The target is a thioredoxin domain-containing protein from Alphaproteobacteria: MRFDAILHGMATIRLQSCSEAEAAVAELGFASVYEGFIARLQSLRLGKEAPRAGAQFPDLSLPDPSGRYRSIQQLQGGRPIVVSFNRGLWCPFCVHELQSWAAASPALDDVGASLVVVTGETGEGASAVQGMIGPRATLLCDVDHGAALACGLAFPVGEDVKRRYLAIGLDLAAIYGSDGGFLPIPATFVVGEDGIILYAHVDPDFRLRPEPLDIVAFLAAMG

The starting nanobody, numbered sequentially along its chain, is: EVQLVESGGGLVQPGGSLRLSCAASGSTARILIRAWYRQAPGKGRELVAGINYWGIIAYADSVKGRFTISRDNAKNTLYLQMNSLRPEDTAVYYCAFAAGFSWKRESFDYWGQGTLVTVSS

A model of the two together, with the target as the first chain:
């Protein structure tokens, strides 16, 4: 057995930052703000406590946009599931990722896997996210970011960044229905049928996202 | 400072089509969400369709596949194409703009006076 075959399989999922989202951030005057913010989050080693490949994924129970509670284990139904923590429609990187998952949804279904998106959006915002990702995926609402916190993904925004968001009309408290003091690290978990994490992306650089079709190919190679 | 004027409402038979327009005047540089709401007799205002700064479009479940929101930034105009109209679509339709990223009704700052759509056989 060649050692590089194992490493090759682990290196098949590309990480990308959407150039259109970076341009939108720059147009809003946030390019340098995000450079500093990301550097601080990296220096604090945020996300180190998040579940990693080889660990059991916690069985989260959260409401869908209609208020009905669903669990990851129930939605999984004995099949692999992709769990995507997403910040919502105010974040252009999250928007691009949701669009990419919507486009990849048929291919994910073909490999026998489900998609769950977890977001702090509530009300009309949550309904909009569900509409965007389509009927094959389930949206779960992480009220007050409790699931993100339990997964080691939640971090305090800080008063400086929160003030700068408010100055451009980005009111996290209005969006999430909370005090707006926390955000999740956007994260992607590929969970096997036995509940064990096969792949995890957790990076304080919240611009980087794994390519959904590479995750589909990863799952196809497993089967 | 932002003024919104709707047009295009009227009487139409079930199955028919209408196109609503919302002309915006004043400074719209800070507008981040543009939406159509409607209010049927005896009911509250409900979101019909909206489009945010990034181009993300949301529709109410009751209108998906039948209604299309679009915008023309050069004309500062928001549109709602309504196809396959049903009697339950009868309402006053309002254009609404938000200077923030929240989709919640309470976060919309500017409202037009409305245009009546009646779907009746």
């Amino acid at each position: 057995m060649r050692f590089d075959a194992i490493l090759h399989g682990m290196a098949t999922i590309r990480l990308q930052s959407c150039s259109e989202a970076e341009a939108a951030v720059a147009e809003l005057g946030f390019a340098s703000v995000y450079e500093g913010f990301i550097a601080r989050l990296q220096s604090l080693r945020l996300g180190k406590e998040a579940p990693r490949a080889g660990a059991q994924f916690p069985d989260l129970s959260l409401p869908d946009p209609s208020g009905r509670y669903r669990s990851i284990q129930q939605l999984q139904g004995g099949r692999p599931i992709v769990v995507s923590f997403n910040r919502g429609l105010w974040c252009p990187f999250c928007v691009h990722e949701l669009q990419s998952w919507a486009a990849a949804s048929p291919a994910l279904d073909d490999v026998g896997a489900s998609l769950v998106v977890v977001t702090g959006e509530t009300g009309e915002g949550a309904s909009a996210v569900q509409g965007m990702i389509g009927p094959r995926a389930t949206l779960l609402c992480d009220v007050d970011h409790g699931a993100a916190l339990a997964c080691g993904l939640a971090f305090p925004v800080g008063e400086d960044v929160k003030r700068r968001y408010l100055a451009i009309g980005l009111d996290l408290a209005a969006i999430y229905g909370s005090d707006g003091g926390f955000l999740p690290i956007p994260a992607t978990f590929v969970v096997g049928e036995d509940g064990i994490i096969l792949y995890a992306h957790v990076d304080p650089d919240f611009r980087l996202r794994p390519e959904p079709l590479d995750i589909v190919a990863f799952l196809a190679a497993m089967g | 400072e932002v003024q919104l004027v709707e047009s295009g409402g009227g009487l139409v038979q079930p199955g028919g089509s209408l196109r609503l327009s919302c002309a915006a005047s004043g400074s719209t540089a800070r507008i981040l969400i543009r939406a159509w709401y409607r209010q049927a007799p005896g009911k509250g205002r409900e979101l019909v369709a909206g489009i945010n700064y990034w181009g993300i479009i949301a529709y109410a479940d009751s209108v998906k596949g039948r209604f299309t929101i679009s915008r023309d930034n050069a004309k500062n105009t928001l549109y709602l194409q309504m196809n396959s109209l049903r009697p339950e679509d009868t309402a006053v339709y309002y254009c609404a703009f938000a200077a923030g990223f929240s989709w919640k009704r309470e976060s919309f700052d500017y409202w037009g006076q409305g245009t009546l759509v009646t779907v009746s056989s």

Nothing here has been measured, and both the structures and the effects of each replacement are computed predictions.

The first trial changes I to K at position 57 of the binder, in CDR2, where the isoleucine has no consistent contact with the target. The variant is predicted to bind worse, and the starting design remains the parent sequence. The lysine version cannot be placed reliably on the target, and the contacts do not explain why.

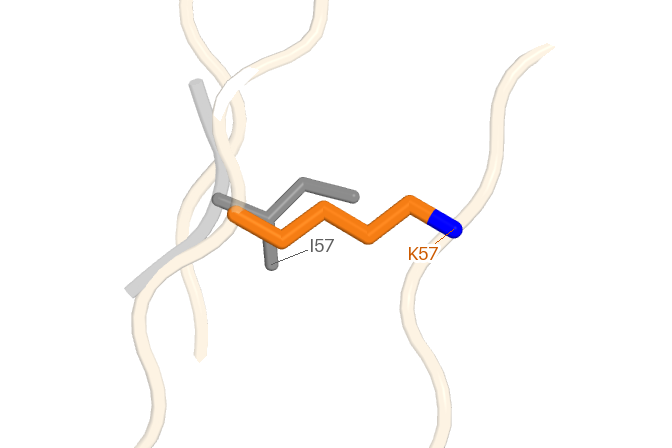
I to K at position 57, with the old side chain gray and the new one orange; target residues, blue in close-ups, are too distant to appear here. Only one of the repeated predictions is pictured each time, with dashes for its possible hydrogen bonds; the discussion ignores those that don't recur across predictions.

Trial 2 changes W to H at position 103 in CDR3. The tryptophan lies against the target's L89, E124 and G125. The modelled interaction gets weaker, so W103 stays. No well-defined complex emerges with histidine, probably because its smaller, more polar ring cannot cover the surface that the indole spans.

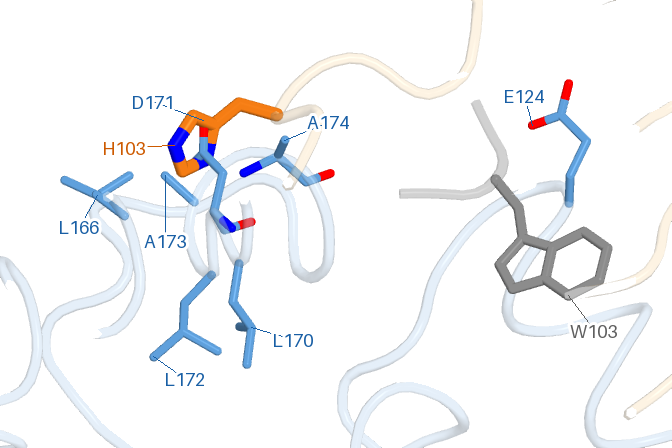
W to H at position 103, overlaid on the parent's pose, with target residues including E124, L170 and A174.

Next door, trial 3 changes K to T at position 104. The lysine rests against the target's T122 and hydrogen bonds both to that residue and to the backbone of A174. This variant scores below the parent sequence and is dropped. Its position on the target is uncertain, and threonine is presumably too short to bridge the two partners.

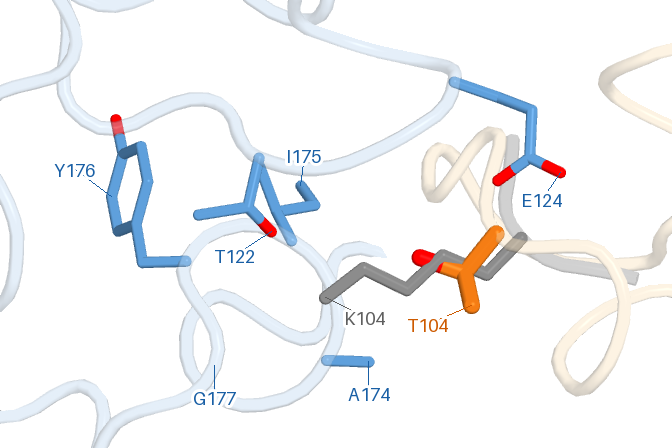
K to T at position 104, with target residues T122, E124 and A174 to G177.

Trial 4 moves to CDR1 and changes L to N at position 32, where the leucine only grazes the target's I168. The result is a better predicted binder and becomes the parent sequence. The asparagine touches I168 just as lightly, so the contacts do not account for the gain. A polar side chain may simply suit a position that the target hardly covers.

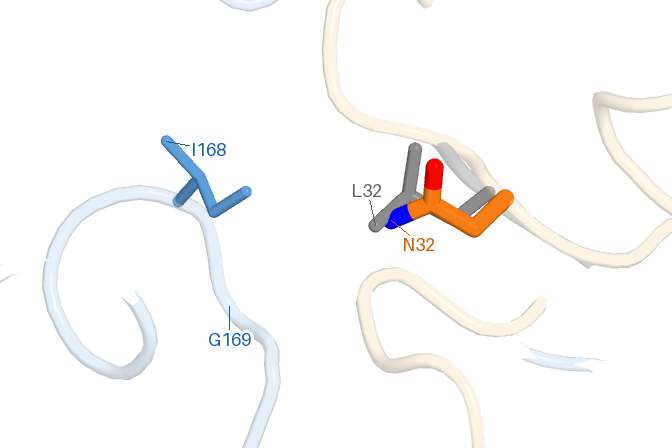
L to N at position 32, beside target residues I168 and G169.

In trial 5 the replacement is R to L at position 105, a CDR3 residue that just brushes the target's E124. It is expected to reduce affinity and is not kept. The prediction gives no dependable arrangement for this complex. Charges attract without close packing, so the arginine may be useful near the acidic E124 in a way that leucine cannot be.

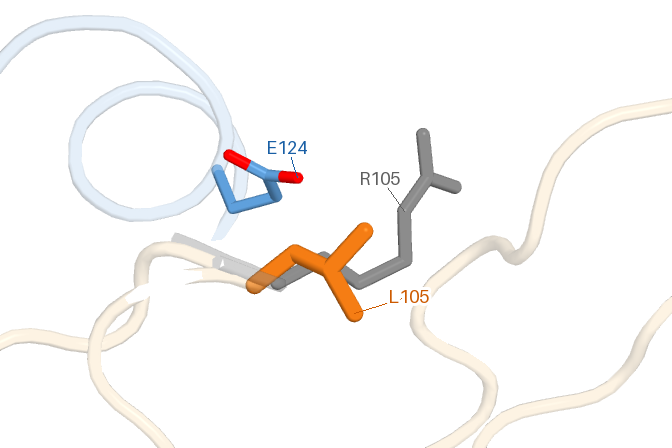
R to L at position 105, near the target's E124.

Trial 6 changes F to V at position 101 in CDR3, where the ring sits against the target's W90, G169 and L170. The variant is a poorer predicted binder, and F101 is retained. With valine the nanobody finds no clear seat, which suggests that this largely nonpolar patch needs the reach and flat face of the ring as well as its hydrophobicity.

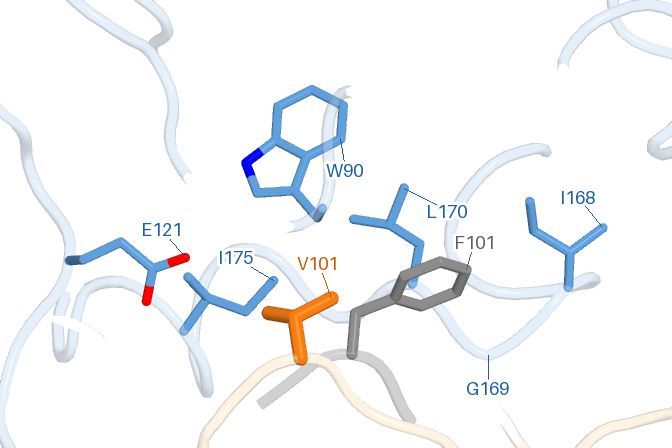
F to V at position 101, overlaid on the parent's pose, with target residues including W90, G169 and L170.

Back in CDR2, trial 7 changes I to V at position 56. In the parent sequence, the isoleucine meets a hydrophobic cluster formed by the target's L89, V95 and M132. The modelled interaction gets stronger, and V56 is carried forward alongside N32. Valine touches the same residues with one carbon fewer, so it may fit the available space more comfortably.

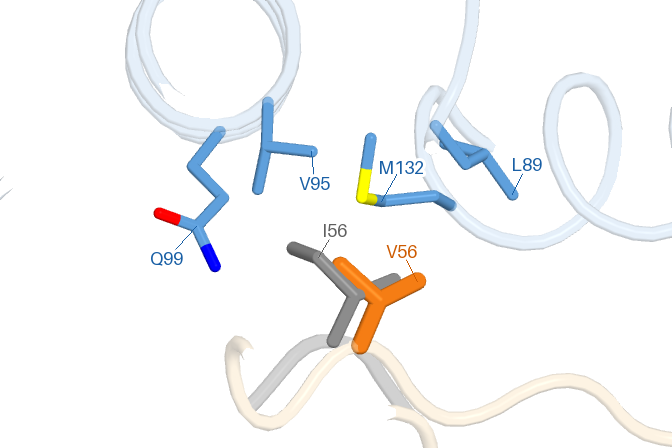
I to V at position 56, among target residues L89, V95, Q99 and M132.

Trial 8 changes A to N at position 58 in CDR2, where the binder's methyl group meets the target's A128. The variant scores far below the parent sequence and is discarded. Its binding mode is unresolved, but a larger, polar amide is likely to be a poor match for a close contact between two alanines.

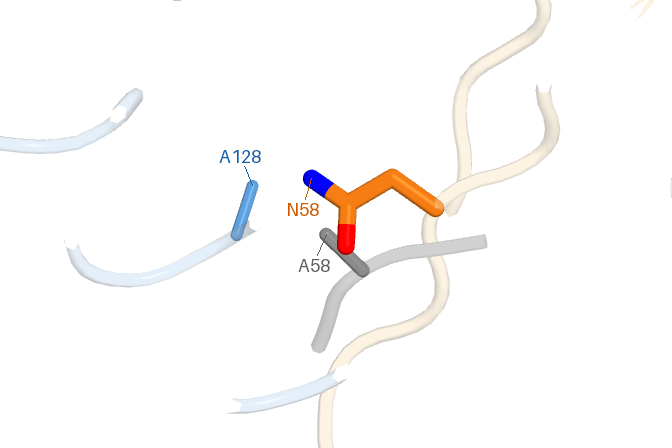
A to N at position 58, opposite the target's A128.

Trial 9 starts from that same alanine against the target's A128 and changes A to L at position 58. This design is predicted to bind worse, so alanine stays. Leucine does keep the contact with A128. Taken with the asparagine result, this suggests that extra bulk is unwelcome here, and that nonpolar bulk is the easier kind to tolerate.

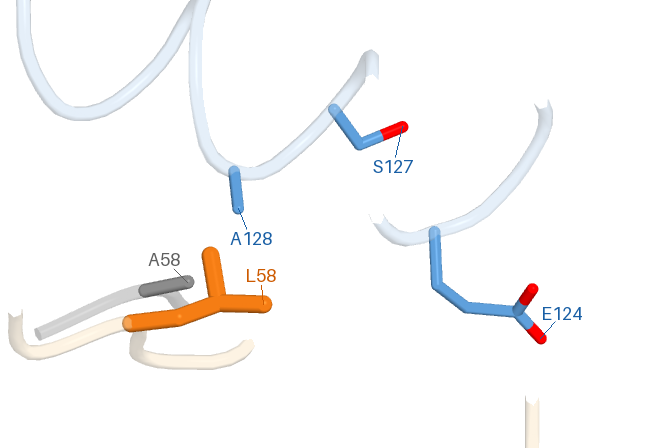
A to L at position 58, with target residues E124, S127 and A128.

Trial 10 changes S to F at position 102 in CDR3, where the serine nestles against the target's A174 and I175. The modelled interaction gets much weaker, and the replacement is rejected. No trustworthy placement is found, plausibly because a phenyl ring has no room where the loop runs so close to the target's helix.

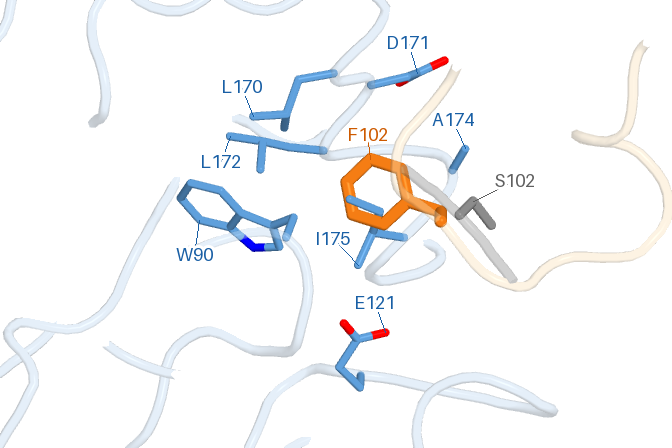
S to F at position 102, overlaid on the parent's pose, with target residues including L170, A174 and I175.

In trial 11 the replacement is G to P at position 100, a CDR3 glycine in glancing contact with the target's G169. It is expected to reduce affinity greatly, and the parent sequence stands. The complex becomes ill-defined. Proline restricts the backbone and removes its amide hydrogen, so it may distort the loop that presents binder residues 101 to 104.

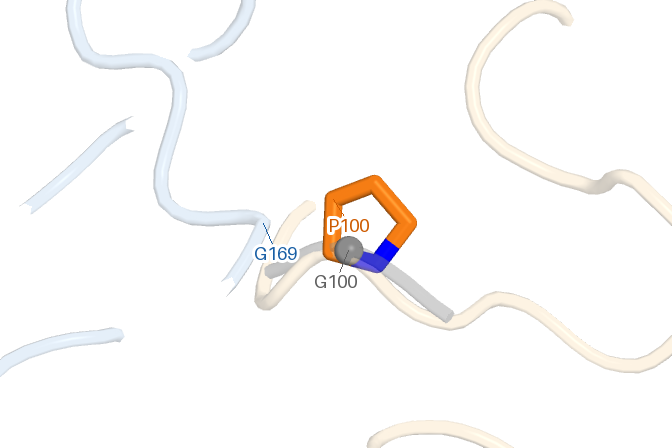
G to P at position 100, overlaid on the parent's pose, near the target's G169.

Trial 12 changes S to T at position 102, again replacing the serine that touches the target's A174 and I175. The variant scores below the parent sequence and is set aside. Threonine keeps both contacts, but the binder's neighbouring W103 loses one with the target's A128. Since the hydroxyl is preserved, the added methyl group is the likely cause, perhaps by nudging the loop.

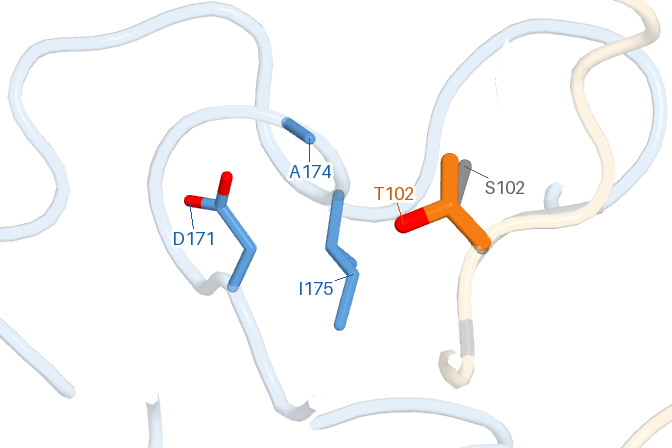
S to T at position 102, with target residues D171, A174 and I175.

Trial 13 changes S to V at position 102, at the same contact with the target's A174 and I175. The outcome is a poorer predicted binder, so serine remains. Valine touches A174 but no longer I175, and a new hydrogen bond from the binder's Y37 to the target's E124 evidently does not compensate. Phenylalanine, threonine and valine are all larger than serine, which points to a tight space.

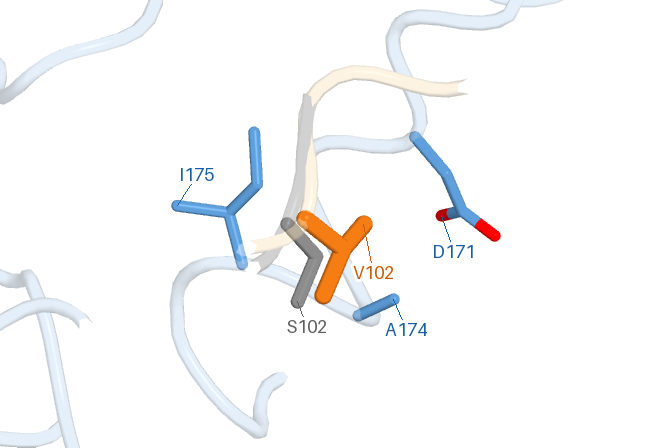
S to V at position 102, beside target residues D171, A174 and I175.

Trial 14 changes W to L at position 54 in CDR2. In the parent sequence, the tryptophan contacts the target's A24, P92 and V95 and hydrogen bonds to the backbone of L89. The variant is predicted to bind far better and is adopted. Leucine keeps P92 and V95 while giving up A24 and the hydrogen bond. Meanwhile the binder's Y53 trades its hydrogen bond to the target's E27 for one to the backbone of W90 and settles against L28, and the binder's F101 gains contact with the target's I168. The smaller side chain probably lets the surrounding interface seat itself better.

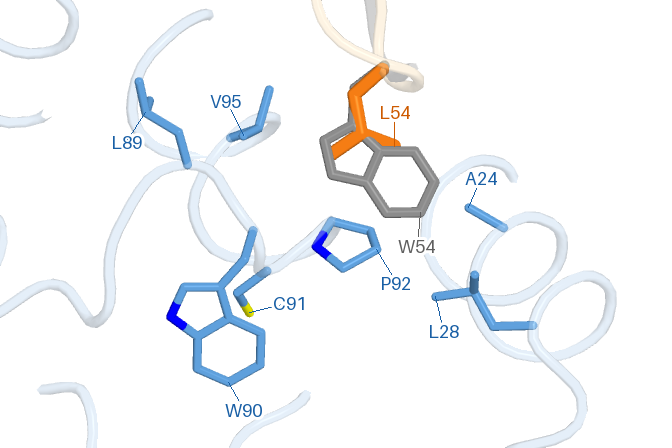
W to L at position 54, with target residues including A24, L28, L89, W90, P92 and V95.

The best design overall combines L to N at position 32, W to L at position 54 and I to V at position 56. It scores far above the starting nanobody, and its interface is confidently predicted.

Its sequence is: EVQLVESGGGLVQPGGSLRLSCAASGSTARINIRAWYRQAPGKGRELVAGINYLGVIAYADSVKGRFTISRDNAKNTLYLQMNSLRPEDTAVYYCAFAAGFSWKRESFDYWGQGTLVTVSS

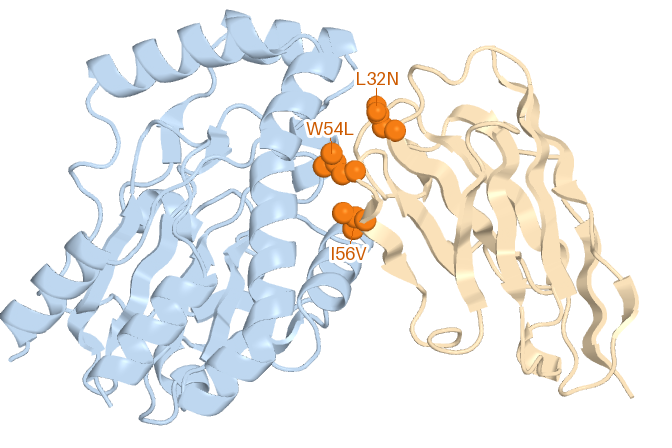
The final complex, with the target pale blue, the binder pale orange and the side chains that differ from the start as orange spheres.

For this target, the predictions favor compact nonpolar side chains in CDR2: leucine at 54 against the target's P92 and V95, valine at 56 against L89, V95 and M132, and alanine at 58 against A128. The binder's N52 and Y53 hydrogen bond to the target's backbone and its framework L47 touches the target's E124, although no trial varies these positions.

In CDR3 they favor large aromatics at 101 and 103, a small serine between them, and a lysine at 104 long enough to reach the target's T122 and A174. At the margins, the binder fares better in the models with N32, I57, G100 and R105 than with the alternatives tried. The changes to avoid are shrinking the CDR3 aromatics, shortening the lysine, putting proline at 100 and adding bulk at 58 or 102.